Designing a minibinder against a Bacillota recombinase

The target is a recombinase from Bacillota: MYFKEPFDKEKIEKQHEELLNIFKEDLSNLSDKTIKKHVQNVDFFINEYLLNRNNANYEEVNNEVDLFFRDFFIRKCMWSSPNSIKETAASFKKFYKSMMNHDKFKKDDYKCLCDTIKDEMKSWQESCDYYDSGKPNWDPFKF

The starting minibinder is: SEFEIFEEAYFEFKEYVKQSDNEELKDLLERFRYAYLYLKNNPEVSDEKIRRYLQYLIRRFKEIL

In silico complex, binder last:
Amino acid sequence: MYFKEPFDKEKIEKQHEELLNIFKEDLSNLSDKTIKKHVQNVDFFINEYLLNRNNANYEEVNNEVDLFFRDFFIRKCMWSSPNSIKETAASFKKFYKSMMNHDKFKKDDYKCLCDTIKDEMKSWQESCDYYDSGKPNWDPFKF
Amino acid sequence: SEFEIFEEAYFEFKEYVKQSDNEELKDLLERFRYAYLYLKNNPEVSDEKIRRYLQYLIRRFKEIL
């Protein structure tokens, strides 16, 4: 039986860098500011969340996206809001469509991602509002 | 530059937290890092509340170091 190669974070990081360059080129009809925002939203997800935190590459999005928006983004990202959840999810849809168009992401997986975003968006935004209402301040040094 | 100040504070506090068994400080360090990276990568979005909070955290880091 063949065993999987050892996890190589540096190799995946270089792969992700190439994918972000492809994505950036696919967005060439948008303003530079808009392109930068989409790329940064995806870069954060695939590198900081998937790769660095969860030892996963970009292909694992359907296994991770719900917990990302429902929990991690709300708790760890000070800029999170119901609006930023919507904007960030839109960036993910654009990225994975770009990957699908370049044969780097399966069509069924892209459909699954879009369905997840559609079905869970309200719940993600409500979780964000609930968390913000129960946490009026960020000071862990409160005494 | 302000980013350089945040980055220096991050590495100093990281060394302190590395020797600590305090999970709340480890969580704070992660949130601090994500926040200053967000500000660096989105310079046109001025979130003054986040910026002031990071400056506050630096003062608190220095008090416990």

All structures and binding outcomes described here are computed predictions, not laboratory measurements.

Round 1 makes the substitution I50V in helix 3 of the binder, where Ile50 rests against the target's Met78 and Trp79. The predicted effect on affinity is detrimental, so the starting design remains the baseline, the design on which the next round builds. Valine, one carbon shorter, keeps Met78 but loses Trp79. The binder also shifts, and its Leu25 and Leu28 leave the target's Phe141. The lost nonpolar packing probably outweighs the contacts gained elsewhere.

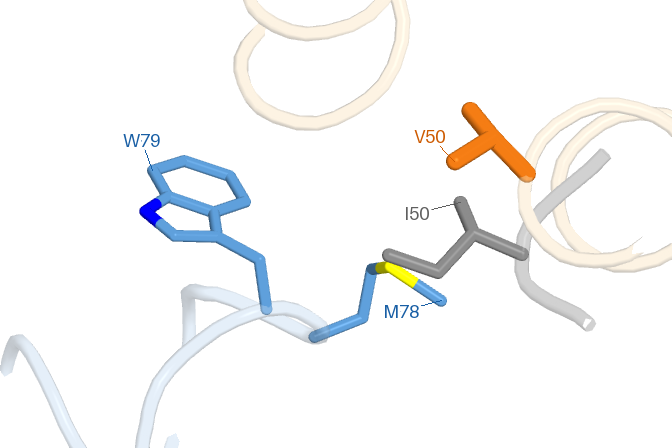
I50V beside target Met78 and Trp79, with the old side chain in gray, the new one in orange and target residues in blue. In every panel, a dashed line is a polar contact in that particular model; only those that persist from model to model count as bonds in the text.

Round 2 tries R33Y in helix 2, where Arg33 forms a salt bridge with the target's Glu48. Binding rises, according to the model, and the variant becomes the baseline. Tyr33 both hydrogen-bonds to Glu48 and lies against it, while a shift in pose brings binder Leu37 onto Glu48 and binder Tyr56 onto target Met78 and Pro140. A ring with a polar tip may suit this site because it offers packing as well as a hydrogen bond.

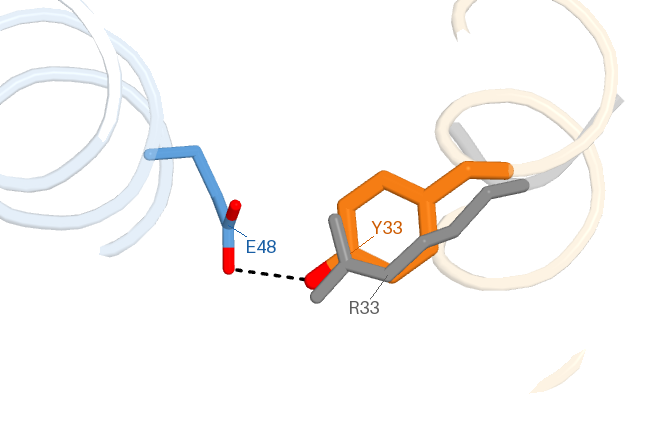
R33Y beside target Glu48.

Round 3 combines Y38L in helix 2 with R52I and R60I in helix 3. The old residues touch the target's Trp79, Pro140 and Trp138, respectively. In this variant the binder's predicted hold is weaker, and the baseline stands. Leu38 still meets Trp79, but neither isoleucine finds a lasting partner, and binder Tyr56 and Leu57 lose target Met78. Thinner packing along helix 3 is a plausible cause, though no single substitution can be blamed.

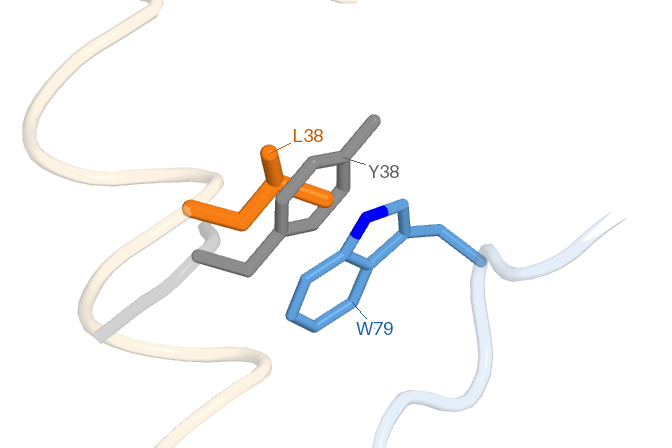
Y38L beside target Trp79.

Round 4 pairs Y33F with Y38H, replacing the tyrosines that contact the target's Glu48 and Trp79. Relative to the baseline, the pair is predicted to disfavor complex formation, and it is set aside. Both new rings keep their partners, but phenylalanine has no hydroxyl to hydrogen-bond with Glu48. That loss may explain the result, as may the smaller, more polar histidine against Trp79.

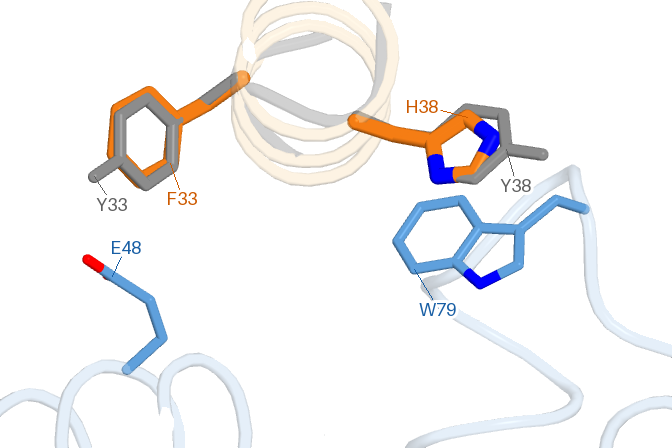
Y33F and Y38H beside target Glu48 and Trp79.

Round 5 introduces Y34L and Y53L. Tyr34, in helix 2, nestles among the target's Phe44, Phe72, Lys76 and Trp79, while Tyr53, in helix 3, lies against its Met78. Predicted affinity decreases sharply, and the baseline is kept. The model cannot place this binder reliably, so its new contacts are unknown. Leucine probably fills the aromatic pocket less well than Tyr34, although the two substitutions are not tested apart.

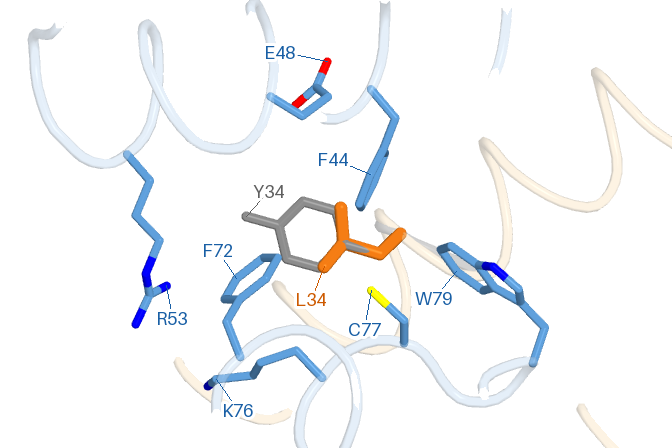
Y34L among target Phe44, Phe72, Lys76 and Trp79.

Round 6 makes Y33L and L37F, a turn apart in helix 2, where both old residues lean on the target's Glu48. The computed effect on affinity is strongly detrimental, and neither is retained. No dependable binding pose emerges. Leucine cannot supply the hydrogen bond of Tyr33, and a rigid phenylalanine at 37 may crowd the same patch.

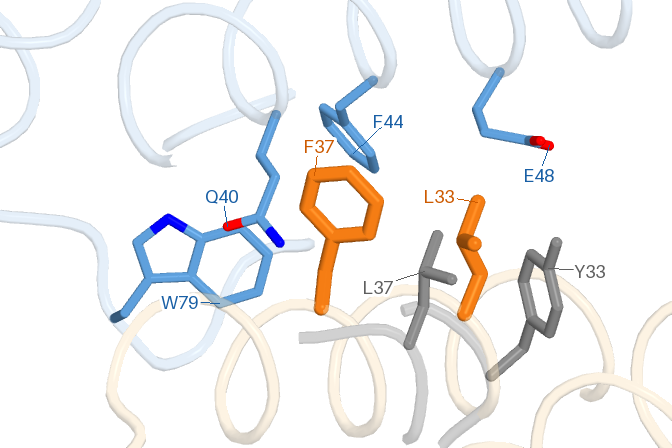
Y33L and L37F near target Gln40, Phe44, Glu48 and Trp79.

Round 7 tries R31I in helix 2 with Y53R and L54N in helix 3. Arg31 touches the target's Lys76 and Tyr53 its Met78, while Leu54 has no consistent target contact. Modelled binding rises, and all three enter the baseline. Ile31 keeps Lys76 and adds target Met78 and Phe141. The binder's new Arg53 meets target Met78 and Phe143 and hydrogen-bonds to the backbone of Lys142, while Asn54 stays off the interface. Replacing a positive charge beside Lys76 with a nonpolar group plausibly helps, but the credit belongs to the set.

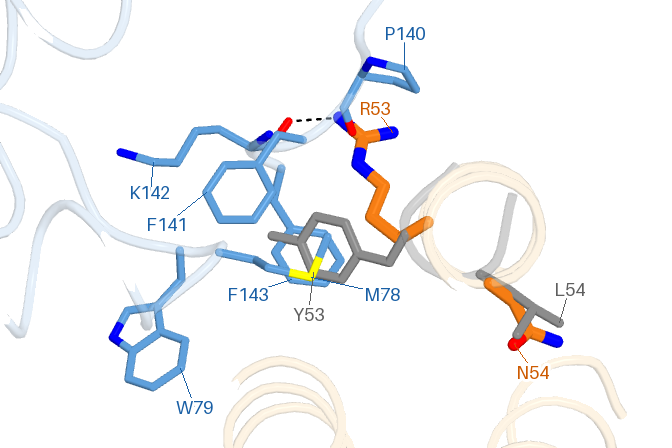
Y53R and L54N near target Met78, Trp79, Lys142 and Phe143.

Round 8 places I31M, Y33P and A35G in helix 2. Ile31 contacts the target's Lys76, Met78 and Phe141, Tyr33 its Glu48, and Ala35 its Met78. The binder's predicted hold is far weaker, so the baseline is unchanged. The variant has no trustworthy placement on the target. Proline interrupts a helix's backbone hydrogen bonds and glycine makes it more flexible, so the main binding helix may be destabilized, besides losing the tyrosine's bond to Glu48.

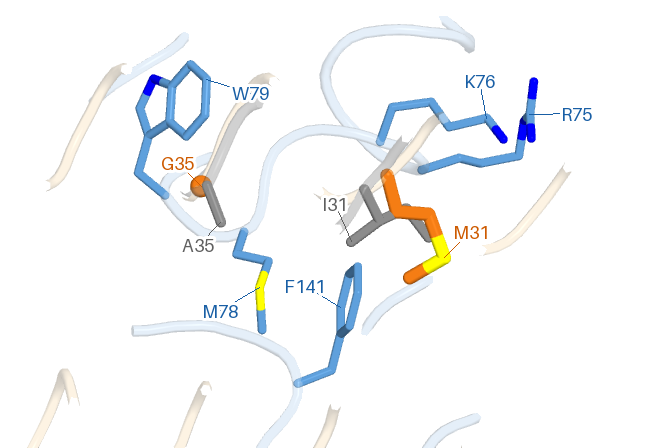
I31M and A35G laid onto the earlier design's pose, near target Lys76, Met78, Trp79 and Phe141.

Round 9 makes R52E and R53Y in helix 3. Binder Arg52 only grazes target Pro140, while binder Arg53 contacts target Met78, Phe143 and the Lys142 backbone. In the prediction, the pair seems to favor complex formation, and it is carried forward. The restored Tyr53 rests on Met78, Glu52 has no regular partner, and binder Asn42 gains a hydrogen bond to target Gln40. Since packing on Phe143 is lost, the contacts explain the gain only partly.

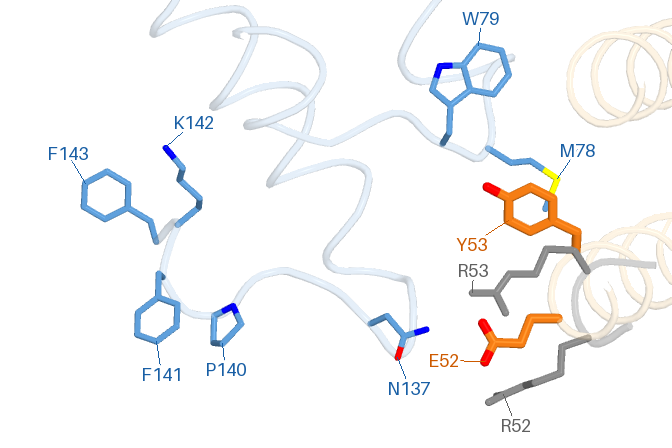
R52E and R53Y near target Met78, Pro140, Lys142 and Phe143.

Round 10 tests E30A alone. Glu30, in helix 2, forms salt bridges with the target's Arg53 and Lys76. Computed affinity decreases steeply from the baseline, so glutamate stays. The model finds no convincing pose for the variant. Alanine is comfortable in helices, so the likely cause is the loss of an acidic side chain that reaches these positive charges.

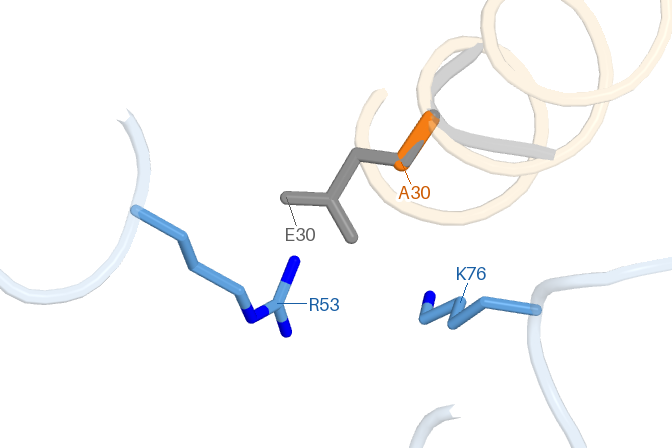
E30A laid onto the earlier design's pose, beside target Arg53 and Lys76.

Round 11 combines E30N, A35L and N41K in helix 2. Glu30 bridges the target's Arg53 and Lys76, Ala35 brushes its Met78 and Trp79, and Asn41 makes a backbone hydrogen bond with its Gln40. The expected effect on affinity is severely detrimental, and the set is dropped. Again the binder cannot be placed with confidence. Neutral asparagine cannot form salt bridges, which fits the alanine result, though the other substitutions may contribute.

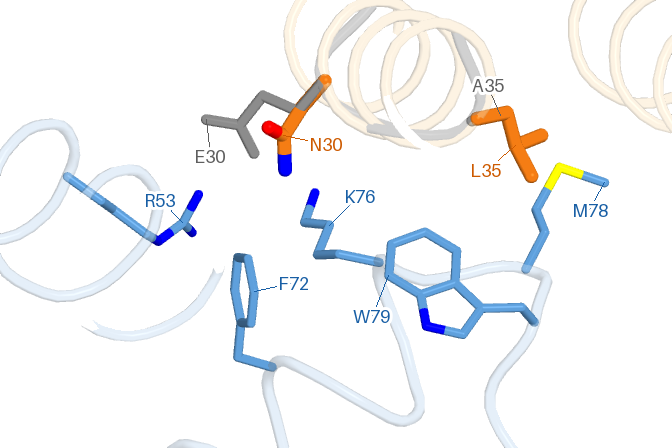
E30N and A35L laid onto the earlier design's pose, near target Arg53, Lys76, Met78 and Trp79.

Round 12 tries F11Y in helix 1 with K49E and E52R in helix 3. None of the old residues touches the target consistently. Binding holds about steady, per the model, and the baseline is kept. Tyr11 and Glu49 remain off the interface, Arg52 reaches target Pro140, and binder Tyr53 picks up target Phe141. These extra contacts near the target's C-terminus appear to add little.

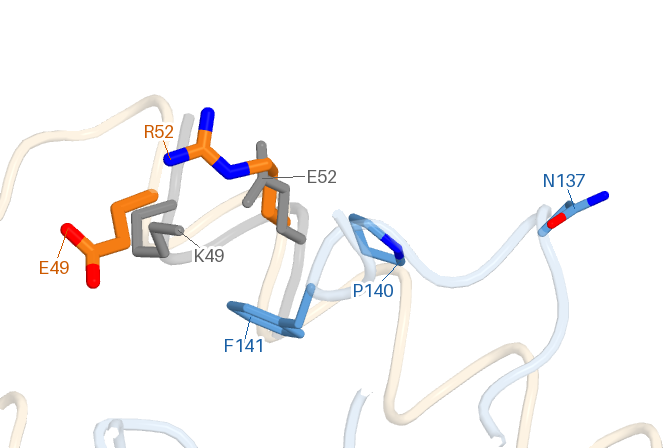
K49E and E52R near target Asn137, Pro140 and Phe141.

Round 13 makes Y53I, replacing the helix 3 ring that sits against the target's Met78. The binder's predicted hold is essentially unchanged, and Tyr53 stays. Ile53 keeps Met78 and adds target Phe143. Other contacts form too, but binder Asp27 loses its backbone hydrogen bond with target Lys76, and binder Arg60 nears the like-charged target Lys135. Gains and losses may cancel, and position 53 does not seem to need a ring.

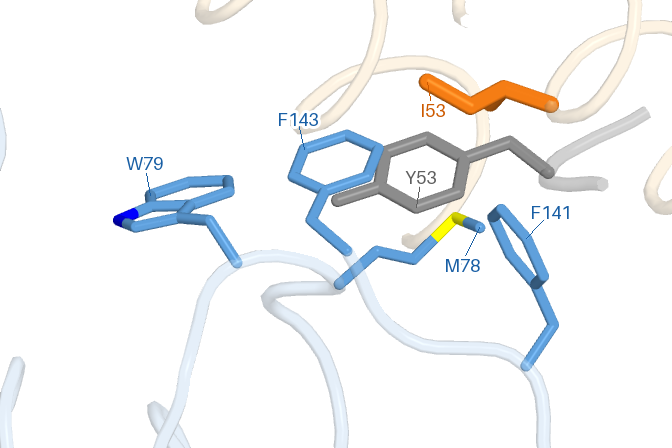
Y53I near target Met78, Trp79, Phe141 and Phe143.

Round 14 introduces I31W in helix 2, where Ile31 fits against the target's Lys76 and Met78. Relative to the baseline, it is predicted to strongly disfavor complex formation, so isoleucine remains. Trp31 touches the same residues, but binder Tyr56 and Leu57 both lose Met78. The bulky indole probably keeps helix 3 from closing on that methionine.

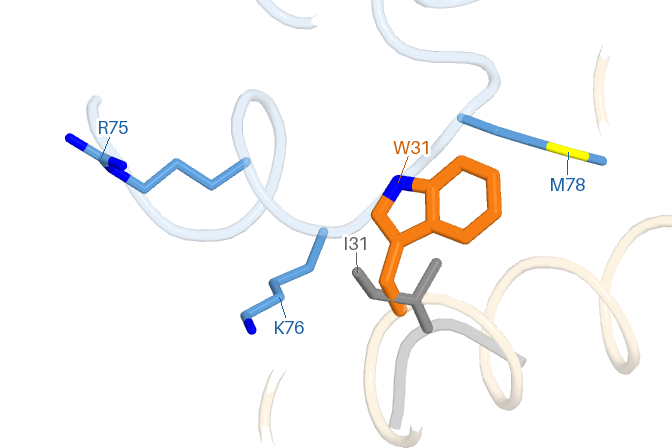
I31W beside target Arg75, Lys76 and Met78.

Round 15 combines E12Y in helix 1, L57H in helix 3 and L65Q at the binder's C-terminus. Of the old residues, only Leu57 has a steady partner, the target's Met78. Predicted affinity increases, and all three join the baseline. His57 still lies against Met78, and Tyr12 and Gln65 make no lasting target contact, so the contacts do not explain this gain.

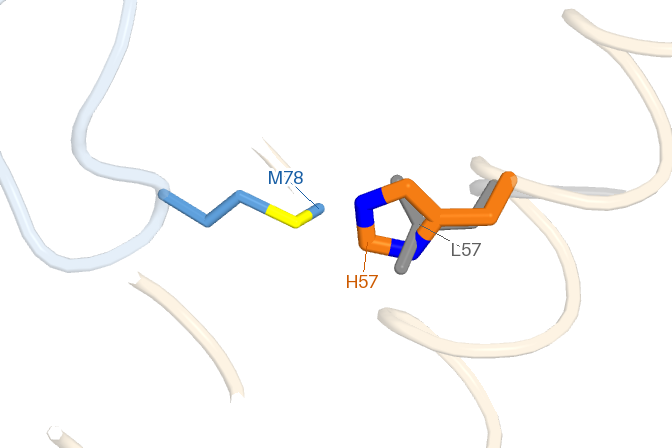
L57H beside target Met78.

Round 16 makes E30M and A35S in helix 2 and Y56L in helix 3. Glu30 pairs with the target's Arg53 and Lys76, Ala35 lightly touches its Met78 and Trp79, and Tyr56 rests on Met78. The modelled effect on affinity is highly detrimental, and the baseline stands. Ser35 and Leu56 keep their predecessors' contacts, but Met30 disengages, and binder Asp27 loses its backbone hydrogen bond with Lys76. The missing salt bridges are the likeliest cause, as in the other variants lacking Glu30.

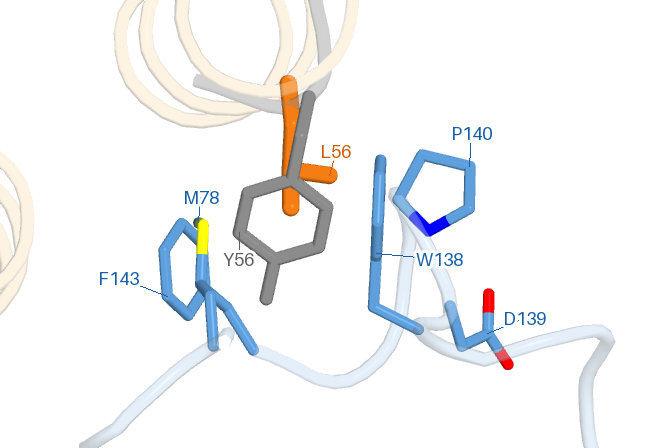
Y56L near target Met78, Trp138, Asp139, Pro140 and Phe143.

The best design is the baseline from round 15, which is predicted to bind far better than the start. It carries E12Y, R31I, R33Y, R52E, L54N, L57H and L65Q.

Its sequence is: SEFEIFEEAYFYFKEYVKQSDNEELKDLLEIFYYAYLYLKNNPEVSDEKIREYNQYHIRRFKEIQ

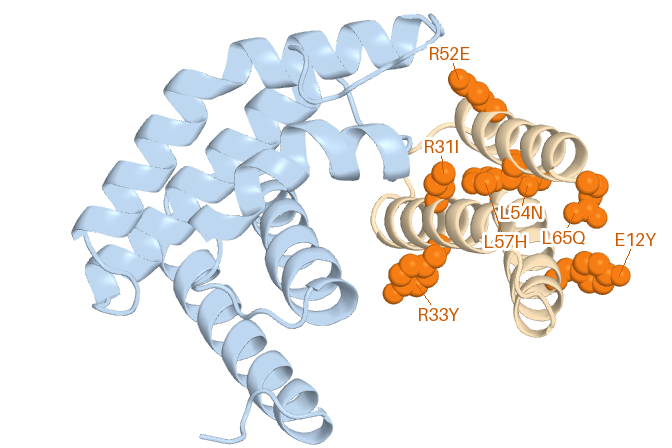
The final complex, with the target in pale blue, the binder in pale orange and side chains that differ from the start as orange spheres.

Against this target, the predictions favor an interface carried by binder helix 2. The clearest preference is for glutamate at 30, facing the target's Arg53 and Lys76, with binder Asp27 also pairing with Lys76. They favor a medium-sized nonpolar residue such as isoleucine at 31, against target Lys76 and Met78, and tyrosine at 33 to pack and hydrogen-bond with target Glu48. On the less direct evidence of combined substitutions, they also favor Tyr34 in the target's aromatic pocket, Leu37 beside its Glu48 and Tyr38 on its Trp79. Binder Asn41 and Asn42 add hydrogen bonds at target Gln40.

From helix 3, the predictions favor side chains at 53, 56 and 57 that close around the target's Met78, with some freedom of identity, since isoleucine serves about as well as tyrosine at 53. Extra contacts with the target's C-terminal residues bring no consistent predicted benefit. The changes to avoid are removing the charge at 30, putting a side chain as large as tryptophan at 31 and, probably, trading the helix 2 tyrosines for leucine or placing proline or glycine in that helix.